Biochemist: The target is the mRNA interferase YoeB from the Microgenomates group, possibly just one domain of it: MIAKFSPQLQKELEKIYQKEKKLSDRIEKQIELFEENSKHPSLRTHKLSGNLKDMWSISVTSSMRMIYMKLDEDNALFVKIGTHDEVYEK

The starting binder is a nanobody, numbered sequentially along its chain: QVQLVESGGGLVRTGGSLRLSCAASGSILSSGRVKWYRQAPGLQREWIATIYIDGSVSYASSVEGRFTGSRENEETVYLYLNNLEPEDTAVYYCEVYIRILNRSYWGQGTQVTVSS

In silico complex, binder last:
Amino acid sequence: MIAKFSPQLQKELEKIYQKEKKLSDRIEKQIELFEENSKHPSLRTHKLSGNLKDMWSISVTSSMRMIYMKLDEDNALFVKIGTHDEVYEK
Amino acid sequence: QVQLVESGGGLVRTGGSLRLSCAASGSILSSGRVKWYRQAPGLQREWIATIYIDGSVSYASSVEGRFTGSRENEETVYLYLNNLEPEDTAVYYCEVYIRILNRSYWGQGTQVTVSS
Repeated sequence: MIAKFSPQLQKELEKIYQKEKKLSDRIEKQIELFEENSKHPSLRTHKLSGNLKDMWSISVTSSMRMIYMKLDEDNALFVKIGTHDEVYEK
Repeated sequence: QVQLVESGGGLVRTGGSLRLSCAASGSILSSGRVKWYRQAPGLQREWIATIYIDGSVSYASSVEGRFTGSRENEETVYLYLNNLEPEDTAVYYCEVYIRILNRSYWGQGTQVTVSS
């Protein structure tokens, strides 16, 4: 699975890289695992329901998640990062 | 400025060994996957190994079993070259790719020459 980032998420990730080293390293590790095996157990990947239908979540830390949509069988577009409440609010 | 520096190249006989180093200040090498490439004169650059953030390593079939990649610390990654052959003669490069920046950083290369 190839991970792509929306323009807004890309800007947020660049800020995290500059300001929150441990978090940026964790994001990088989880994205690497996702690209190797999107169903790796440590990702805790699951499909969302309701208003987030057709979207998926992976774990970054115990409190932080990233949300993506599948563009096709091989490509995923990540659109959001945040805590549980942050990623579920639109 | 981020600068990667390869070292440890040199002249060695067939069957010999070398240890290449890839070094950078700070923690940039621990922040992304580190790849090793080589380029012989007149040939295209060839990928030879990827050292993942989790420390696992994948190898090109041309070097598997002979080369070993490892992370020493946040500032240094090694590539051990064993059972060297004349065909291994090339300039060896390291790259760190940081996925969340979509950015690569490269070194200038280190020459490895294997004599018969």

Where does it sit?

Structural biologist: On a mostly helical face. The target offers hydrophobic side chains, including Leu13, Tyr17, Ile27 and Ile31, beside an acidic stretch of Glu28, Glu32, Glu35 and Glu36. Every structure and binding effect here is computed, not measured. Each nanobody mutant is built on and compared with the incumbent, the best design so far.

Biochemist: In CDR1, Ser30 grazes target Lys21. In CDR3, Arg99 pairs with target Glu35, packs against Phe5 and hydrogen-bonds to Ala3 and Glu28. Before I order Ser30Tyr/Arg99Trp, does it hurt binding?

Structural biologist: Yes, predicted binding suffers, and no reliable pose emerges. Lost charge or added bulk could be responsible, but neither substitution can be blamed alone.

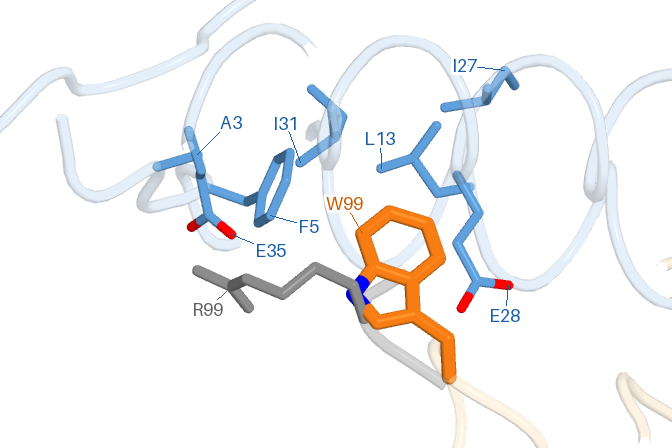
Arg99Trp near target Phe5, Glu28 and Glu35, with the old side chain gray, the new one orange and target residues blue. Throughout, dashed lines are the polar contacts of just the one model drawn; the text follows the consensus of the predictions, so the two can differ.

Biochemist: Ile100 in CDR3 nestles among target Leu13, Tyr17, Ser24, Ile27 and Glu28, its backbone hydrogen-bonded to Gln10 and Glu28. What's the verdict on Ile100Leu?

Structural biologist: Favorable: stronger predicted binding, so it becomes the incumbent. Leucine keeps the same partners, while neighboring Arg99 trades its bond to target Ala3 for a Glu28 salt bridge and packing on Glu28 and Ile31. Moving the branch away from the backbone may let the loop settle better.

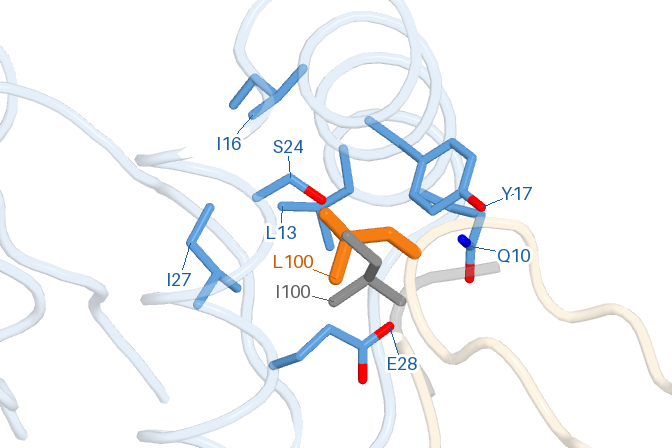
Ile100Leu among target Leu13, Tyr17, Ser24 and Ile27.

Biochemist: With Leu100 filling that pocket, is binding diminished in Leu100Arg?

Structural biologist: Yes, sharply in the prediction, with no dependable pose. Burying a charge among largely hydrophobic neighbors is probably too costly, even with target Glu28 nearby.

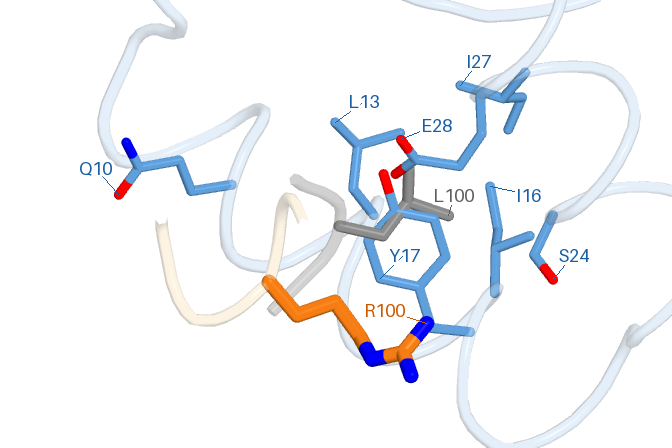
Leu100Arg beside target Leu13, Tyr17, Ile27 and Glu28.

Biochemist: Ile28 in CDR1 has no lasting contact with the target. Would Ile28Val hurt?

Structural biologist: No, it's predicted to be essentially neutral, and the incumbent stays. Valine just brushes target Tyr17, and binder Ser27 packs against Lys21. Losing a methyl group here seems to matter little.

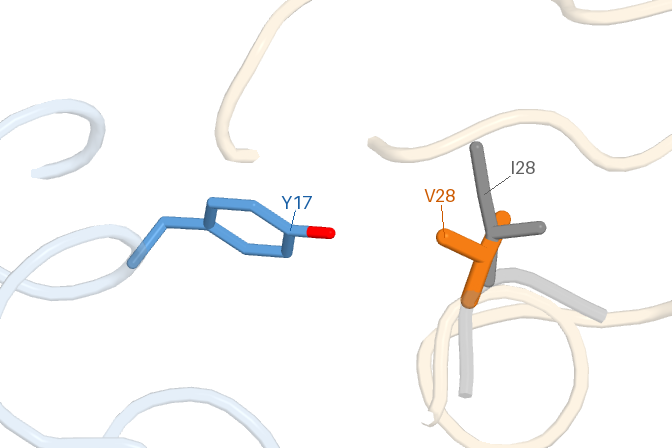
Ile28Val near target Tyr17.

Biochemist: Arg33 in CDR1 forms a salt bridge with target Glu35. What's the verdict on Arg33Ser?

Structural biologist: Indifferent: no real predicted change, so arginine stays. Serine hydrogen-bonds to target Glu32, which may make up for the lost bridge.

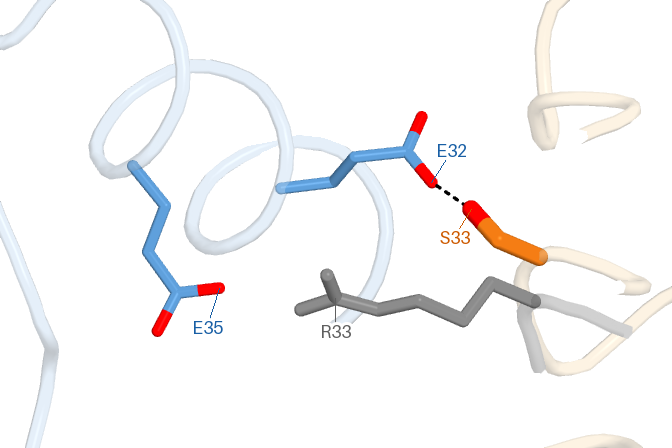
Arg33Ser beside target Glu32 and Glu35.

Biochemist: Is binding diminished when Arg33Val removes that same bridge?

Structural biologist: Yes, modelled binding is weaker and the pose uncertain. Arginine and serine can both donate hydrogen bonds to the target's glutamates and valine's side chain cannot, so polarity may matter more here than charge.

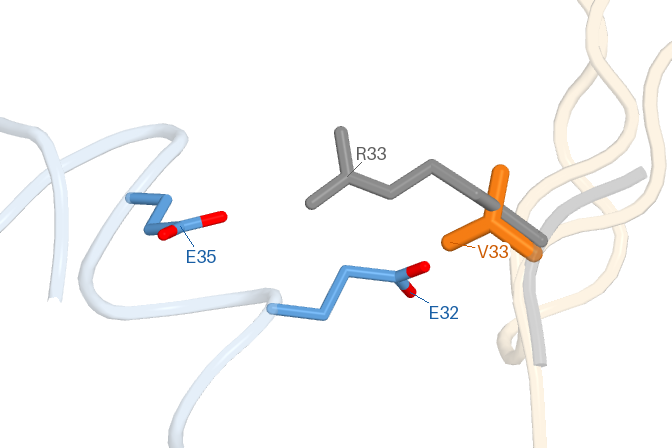
Arg33Val beside target Glu32 and Glu35.

Biochemist: Tyr52 in CDR2 lies against target Glu32. Before Tyr52Trp goes on the order sheet, does it hurt?

Structural biologist: No, it's predicted to help, and this is the new incumbent. Tryptophan also rests on Glu32, and binder Ile53 gains packing on target Lys29. The broader ring plausibly covers the glutamate's aliphatic stem better.

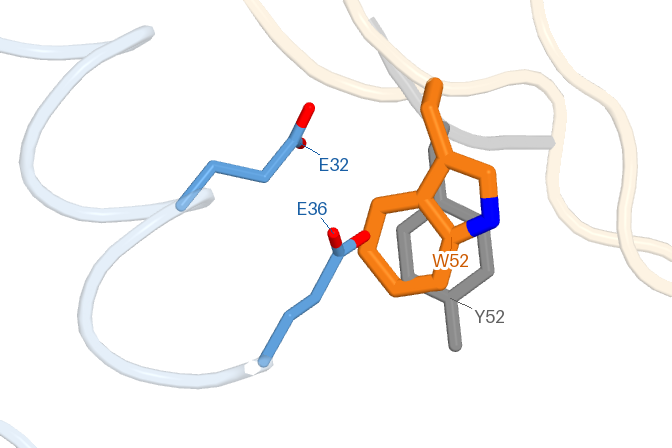
Tyr52Trp near target Glu32 and Glu36.

Biochemist: Arg99 now bridges to target Glu28 and Glu35, packs along Glu28, Ile31 and Glu32, and bonds through its backbone to Gln10 and Glu28. Your verdict on Arg99Glu?

Structural biologist: Unfavorable: much weaker predicted binding, without a credible pose. A carboxylate among those glutamates presumably turns attraction into repulsion.

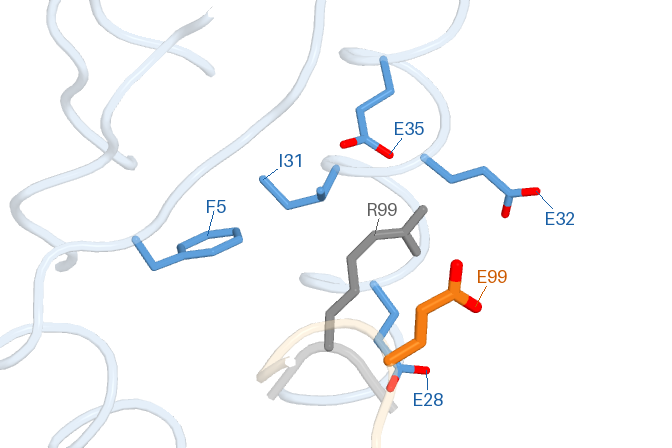
Arg99Glu facing target Glu28, Glu32 and Glu35.

Biochemist: Arg99Gln/Leu100Ile changes both that bridging arginine and the leucine in the pocket. Is binding diminished?

Structural biologist: Yes, the prediction is weaker. Gln99 hydrogen-bonds to target Glu35 and the Ala3 backbone but cannot form salt bridges. Ile100 lacks a backbone bond that leucine makes to target Glu14 in the incumbent. Either change could contribute.

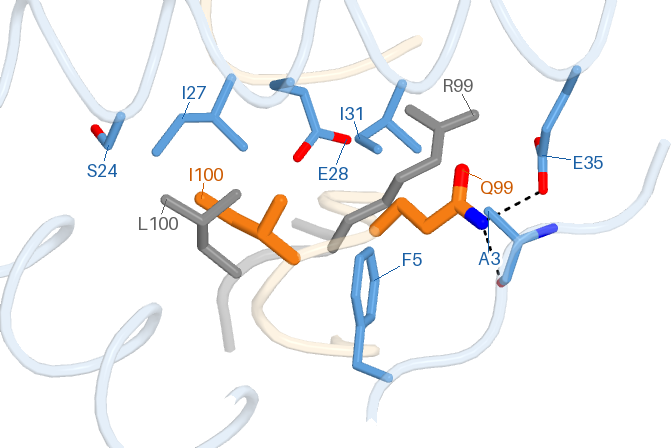
Arg99Gln/Leu100Ile near target Ala3, Ile27, Glu28 and Glu35.

Biochemist: Does Arg99Thr alone hurt, given the arginine's bridges to target Glu28 and Glu35?

Structural biologist: Yes, predicted binding suffers. Threonine hydrogen-bonds to Glu28 and touches target Phe5, and binder Arg33 picks up Glu35. That apparently cannot replace a long, positive side chain reaching both acids.

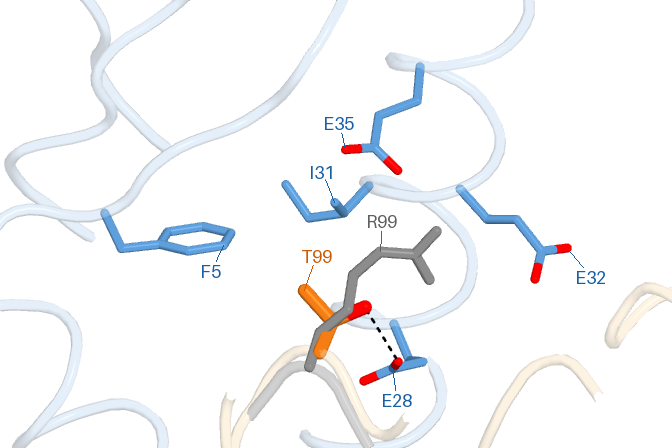
Arg99Thr near target Phe5, Glu28 and Glu35.

Biochemist: Leu101 in CDR3 leans on target Tyr17. What's the verdict on Leu101Pro?

Structural biologist: Unfavorable: far weaker computed binding, and no trustworthy pose. Proline lacks leucine's reach and restricts the backbone, which may distort the loop next to Leu100.

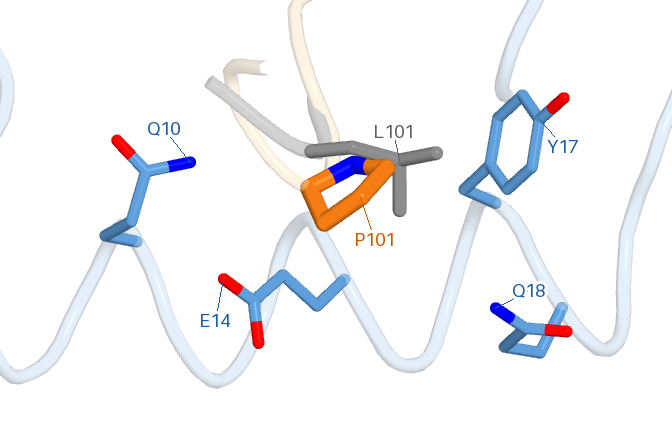
Leu101Pro laid onto the earlier design's pose, near target Glu14 and Tyr17.

Biochemist: Back to the arginine between the target's glutamates and the leucine in its pocket: is binding diminished in Arg99Ile/Leu100Ile?

Structural biologist: Yes, it's predicted to fall. Ile99 packs against target Phe5, Glu28, Ile31 and Glu32 but offers no charge, while Ile100 loses packing on Ile27 and Glu28. The two effects can't be separated, though extra hydrophobic contact doesn't rescue the pair.

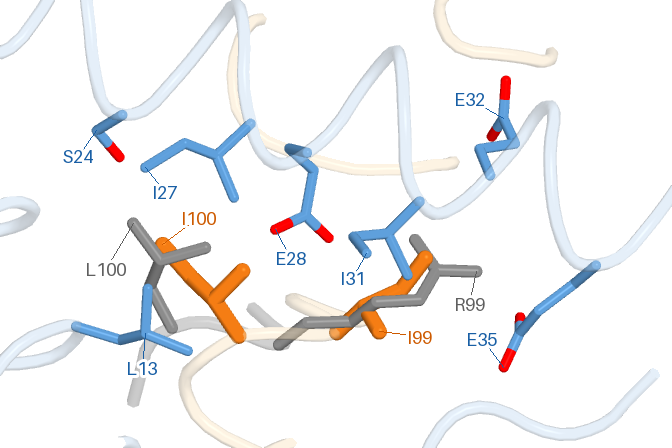
Arg99Ile/Leu100Ile near target Ile27, Glu28, Ile31 and Glu35.

Biochemist: Neither Gly32 in CDR1 nor Ser56 in CDR2 touches the target consistently. Before I order Gly32His/Ser56Arg, does it hurt?

Structural biologist: No, it improves predicted binding and takes over as incumbent. His32 packs against and hydrogen-bonds to target Glu28, Arg56 forms a salt bridge with Glu36, and binder Ser31 gains packing on Asp25. Both new side chains suit an acidic surface, but this mutant cannot apportion the credit.

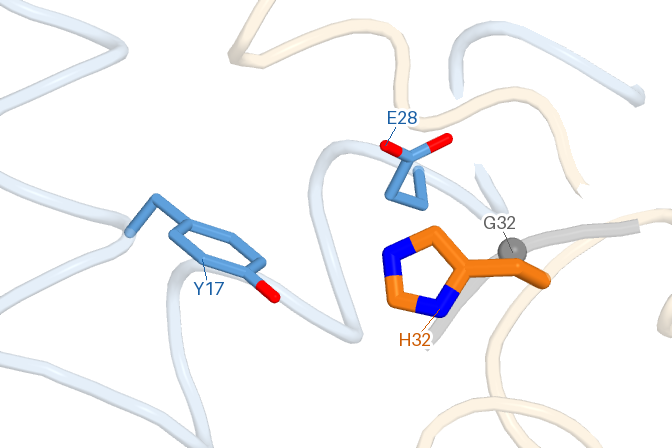
Gly32His near target Tyr17 and Glu28.

Biochemist: Arg99 still bridges to target Glu28 and Glu35. What's the verdict on Arg99Glu in this background?

Structural biologist: Unfavorable: predicted binding again drops steeply, with no convincing pose. The added contacts don't appear to offset the likely repulsion.

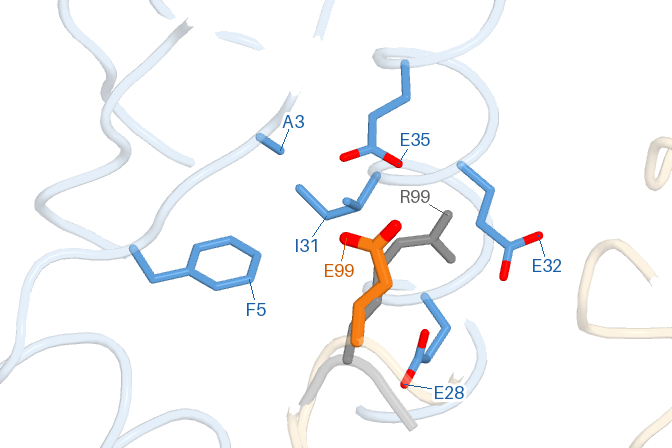
Arg99Glu near target Glu28, Ile31 and Glu35.

Biochemist: Ile98 in CDR3 packs against target Tyr17. Is binding diminished in Ile98Val?

Structural biologist: No, it's about the same in the prediction, so isoleucine stays. Valine still reaches Tyr17. Binder His32 loses its hydrogen bond to target Glu28, and Arg99 loses its bond to Gln10 but gains a bridge to Glu32; these shifts may roughly cancel.

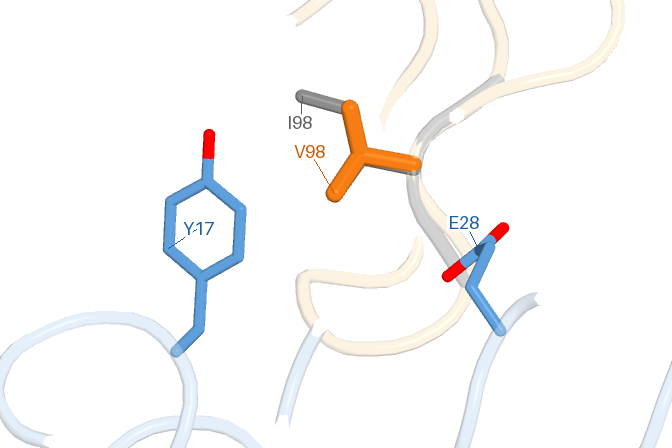
Ile98Val near target Tyr17 and Glu28.

Biochemist: Arg56 pairs with target Glu36. Does reverting it with Arg56Ser hurt?

Structural biologist: Yes, predicted binding suffers badly. Serine makes no stable contact, and binder Trp52 and Ile53 lose packing on target Glu32 and Glu28 respectively, although Arg33 gains salt bridges. This isolates Arg56 as important, perhaps as an anchor for CDR2. What His32 adds by itself remains unknown.

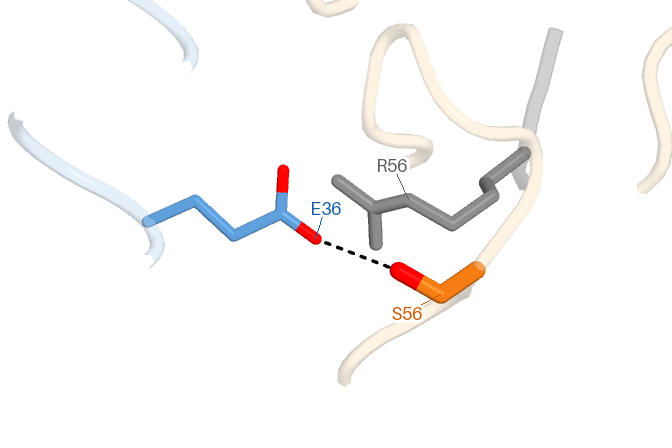
Arg56Ser near target Glu36.

Biochemist: Asp54 in CDR2 sits close to the like charges of target Glu32 and Glu36. Your verdict on Asp54Ser?

Structural biologist: Unfavorable: weaker predicted binding. Serine removes the like charge and hydrogen-bonds to Glu36, so the local contacts don't explain it. Elsewhere, binder Arg33 gains salt bridges, but Ser31 lets go of target Asp25 and Trp52 of Glu32. Aspartate might help shape the loop.

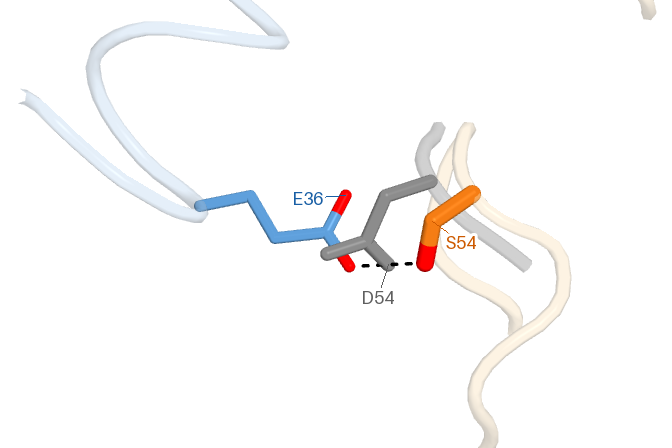
Asp54Ser near target Glu36, with the old binder laid onto the new pose.

Biochemist: Leu101 now packs against both target Glu14 and Tyr17. Is binding diminished in Leu101Ile?

Structural biologist: Yes, greatly, as modelled. Isoleucine keeps Tyr17 but misses Glu14, and binder Trp52 and Ile53 lose contacts with target Glu32 and Glu28. Branching next to the backbone may shift how the whole nanobody sits.

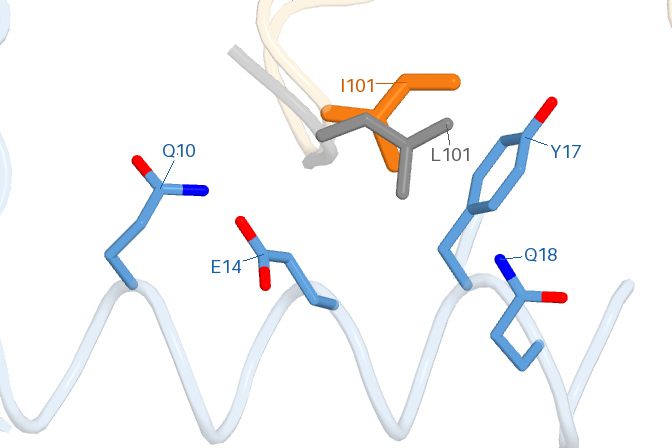
Leu101Ile beside target Glu14 and Tyr17.

Biochemist: And does Leu101Val, at that same contact with target Glu14 and Tyr17, hurt?

Structural biologist: Yes, predicted binding suffers heavily. Valine also retains only Tyr17, with similar losses in CDR2. Proline, isoleucine and valine all crowd the backbone, which suggests this position needs leucine's shape as well as its hydrophobicity.

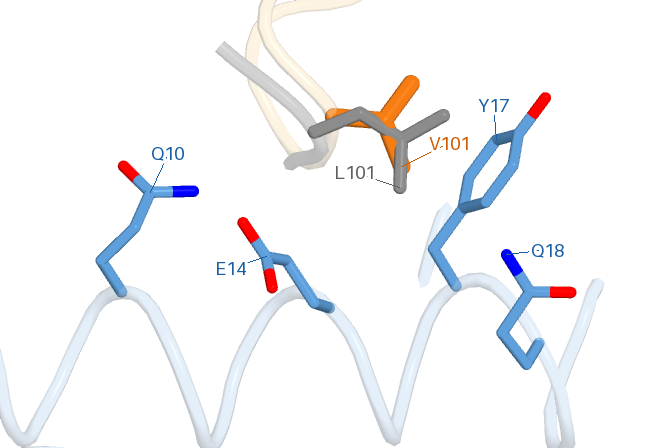
Leu101Val beside target Glu14 and Tyr17.

Biochemist: Which design comes out best overall?

Structural biologist: The one carrying Gly32His/Tyr52Trp/Ser56Arg/Ile100Leu. It is predicted to bind far better than the starting nanobody, though its modelled interface is only moderately confident.

Its sequence is: QVQLVESGGGLVRTGGSLRLSCAASGSILSSHRVKWYRQAPGLQREWIATIWIDGRVSYASSVEGRFTGSRENEETVYLYLNNLEPEDTAVYYCEVYIRLLNRSYWGQGTQVTVSS

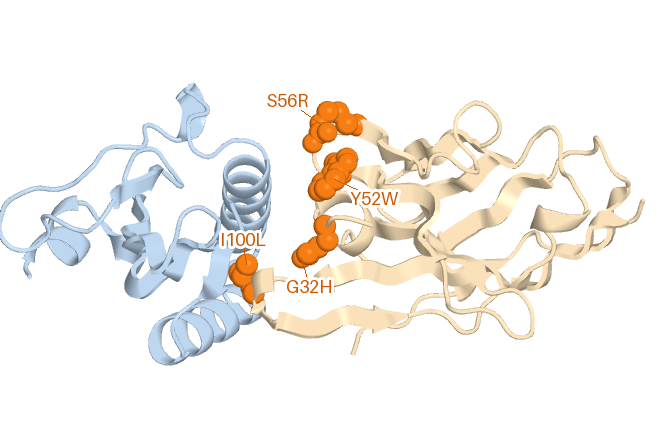
The final complex, with the target pale blue, the binder pale orange and side chains that differ from the start as orange spheres.

Biochemist: So what does this target want from a binder?

Structural biologist: The predictions favor a hydrophobic CDR3 tip flanked by positive charge. They prefer leucine at binder position 100, in the target's Leu13, Tyr17 and Ile27 pocket, and at 101, against Glu14 and Tyr17. They favor arginine at 99 for target Glu28 and Glu35, arginine at 56 for Glu36, and tryptophan at 52 over Glu32. Histidine at 32 fits against target Glu28, though its own contribution is unresolved. Binder positions 28 and 98 tolerate valine, and 33 accepts arginine or serine.

They disfavor an acidic or neutral replacement at 99, arginine in the pocket at 100, valine at 33, and proline or beta-branched residues at 101. They also favor keeping Asp54 over serine, despite its acidic neighbors on the target.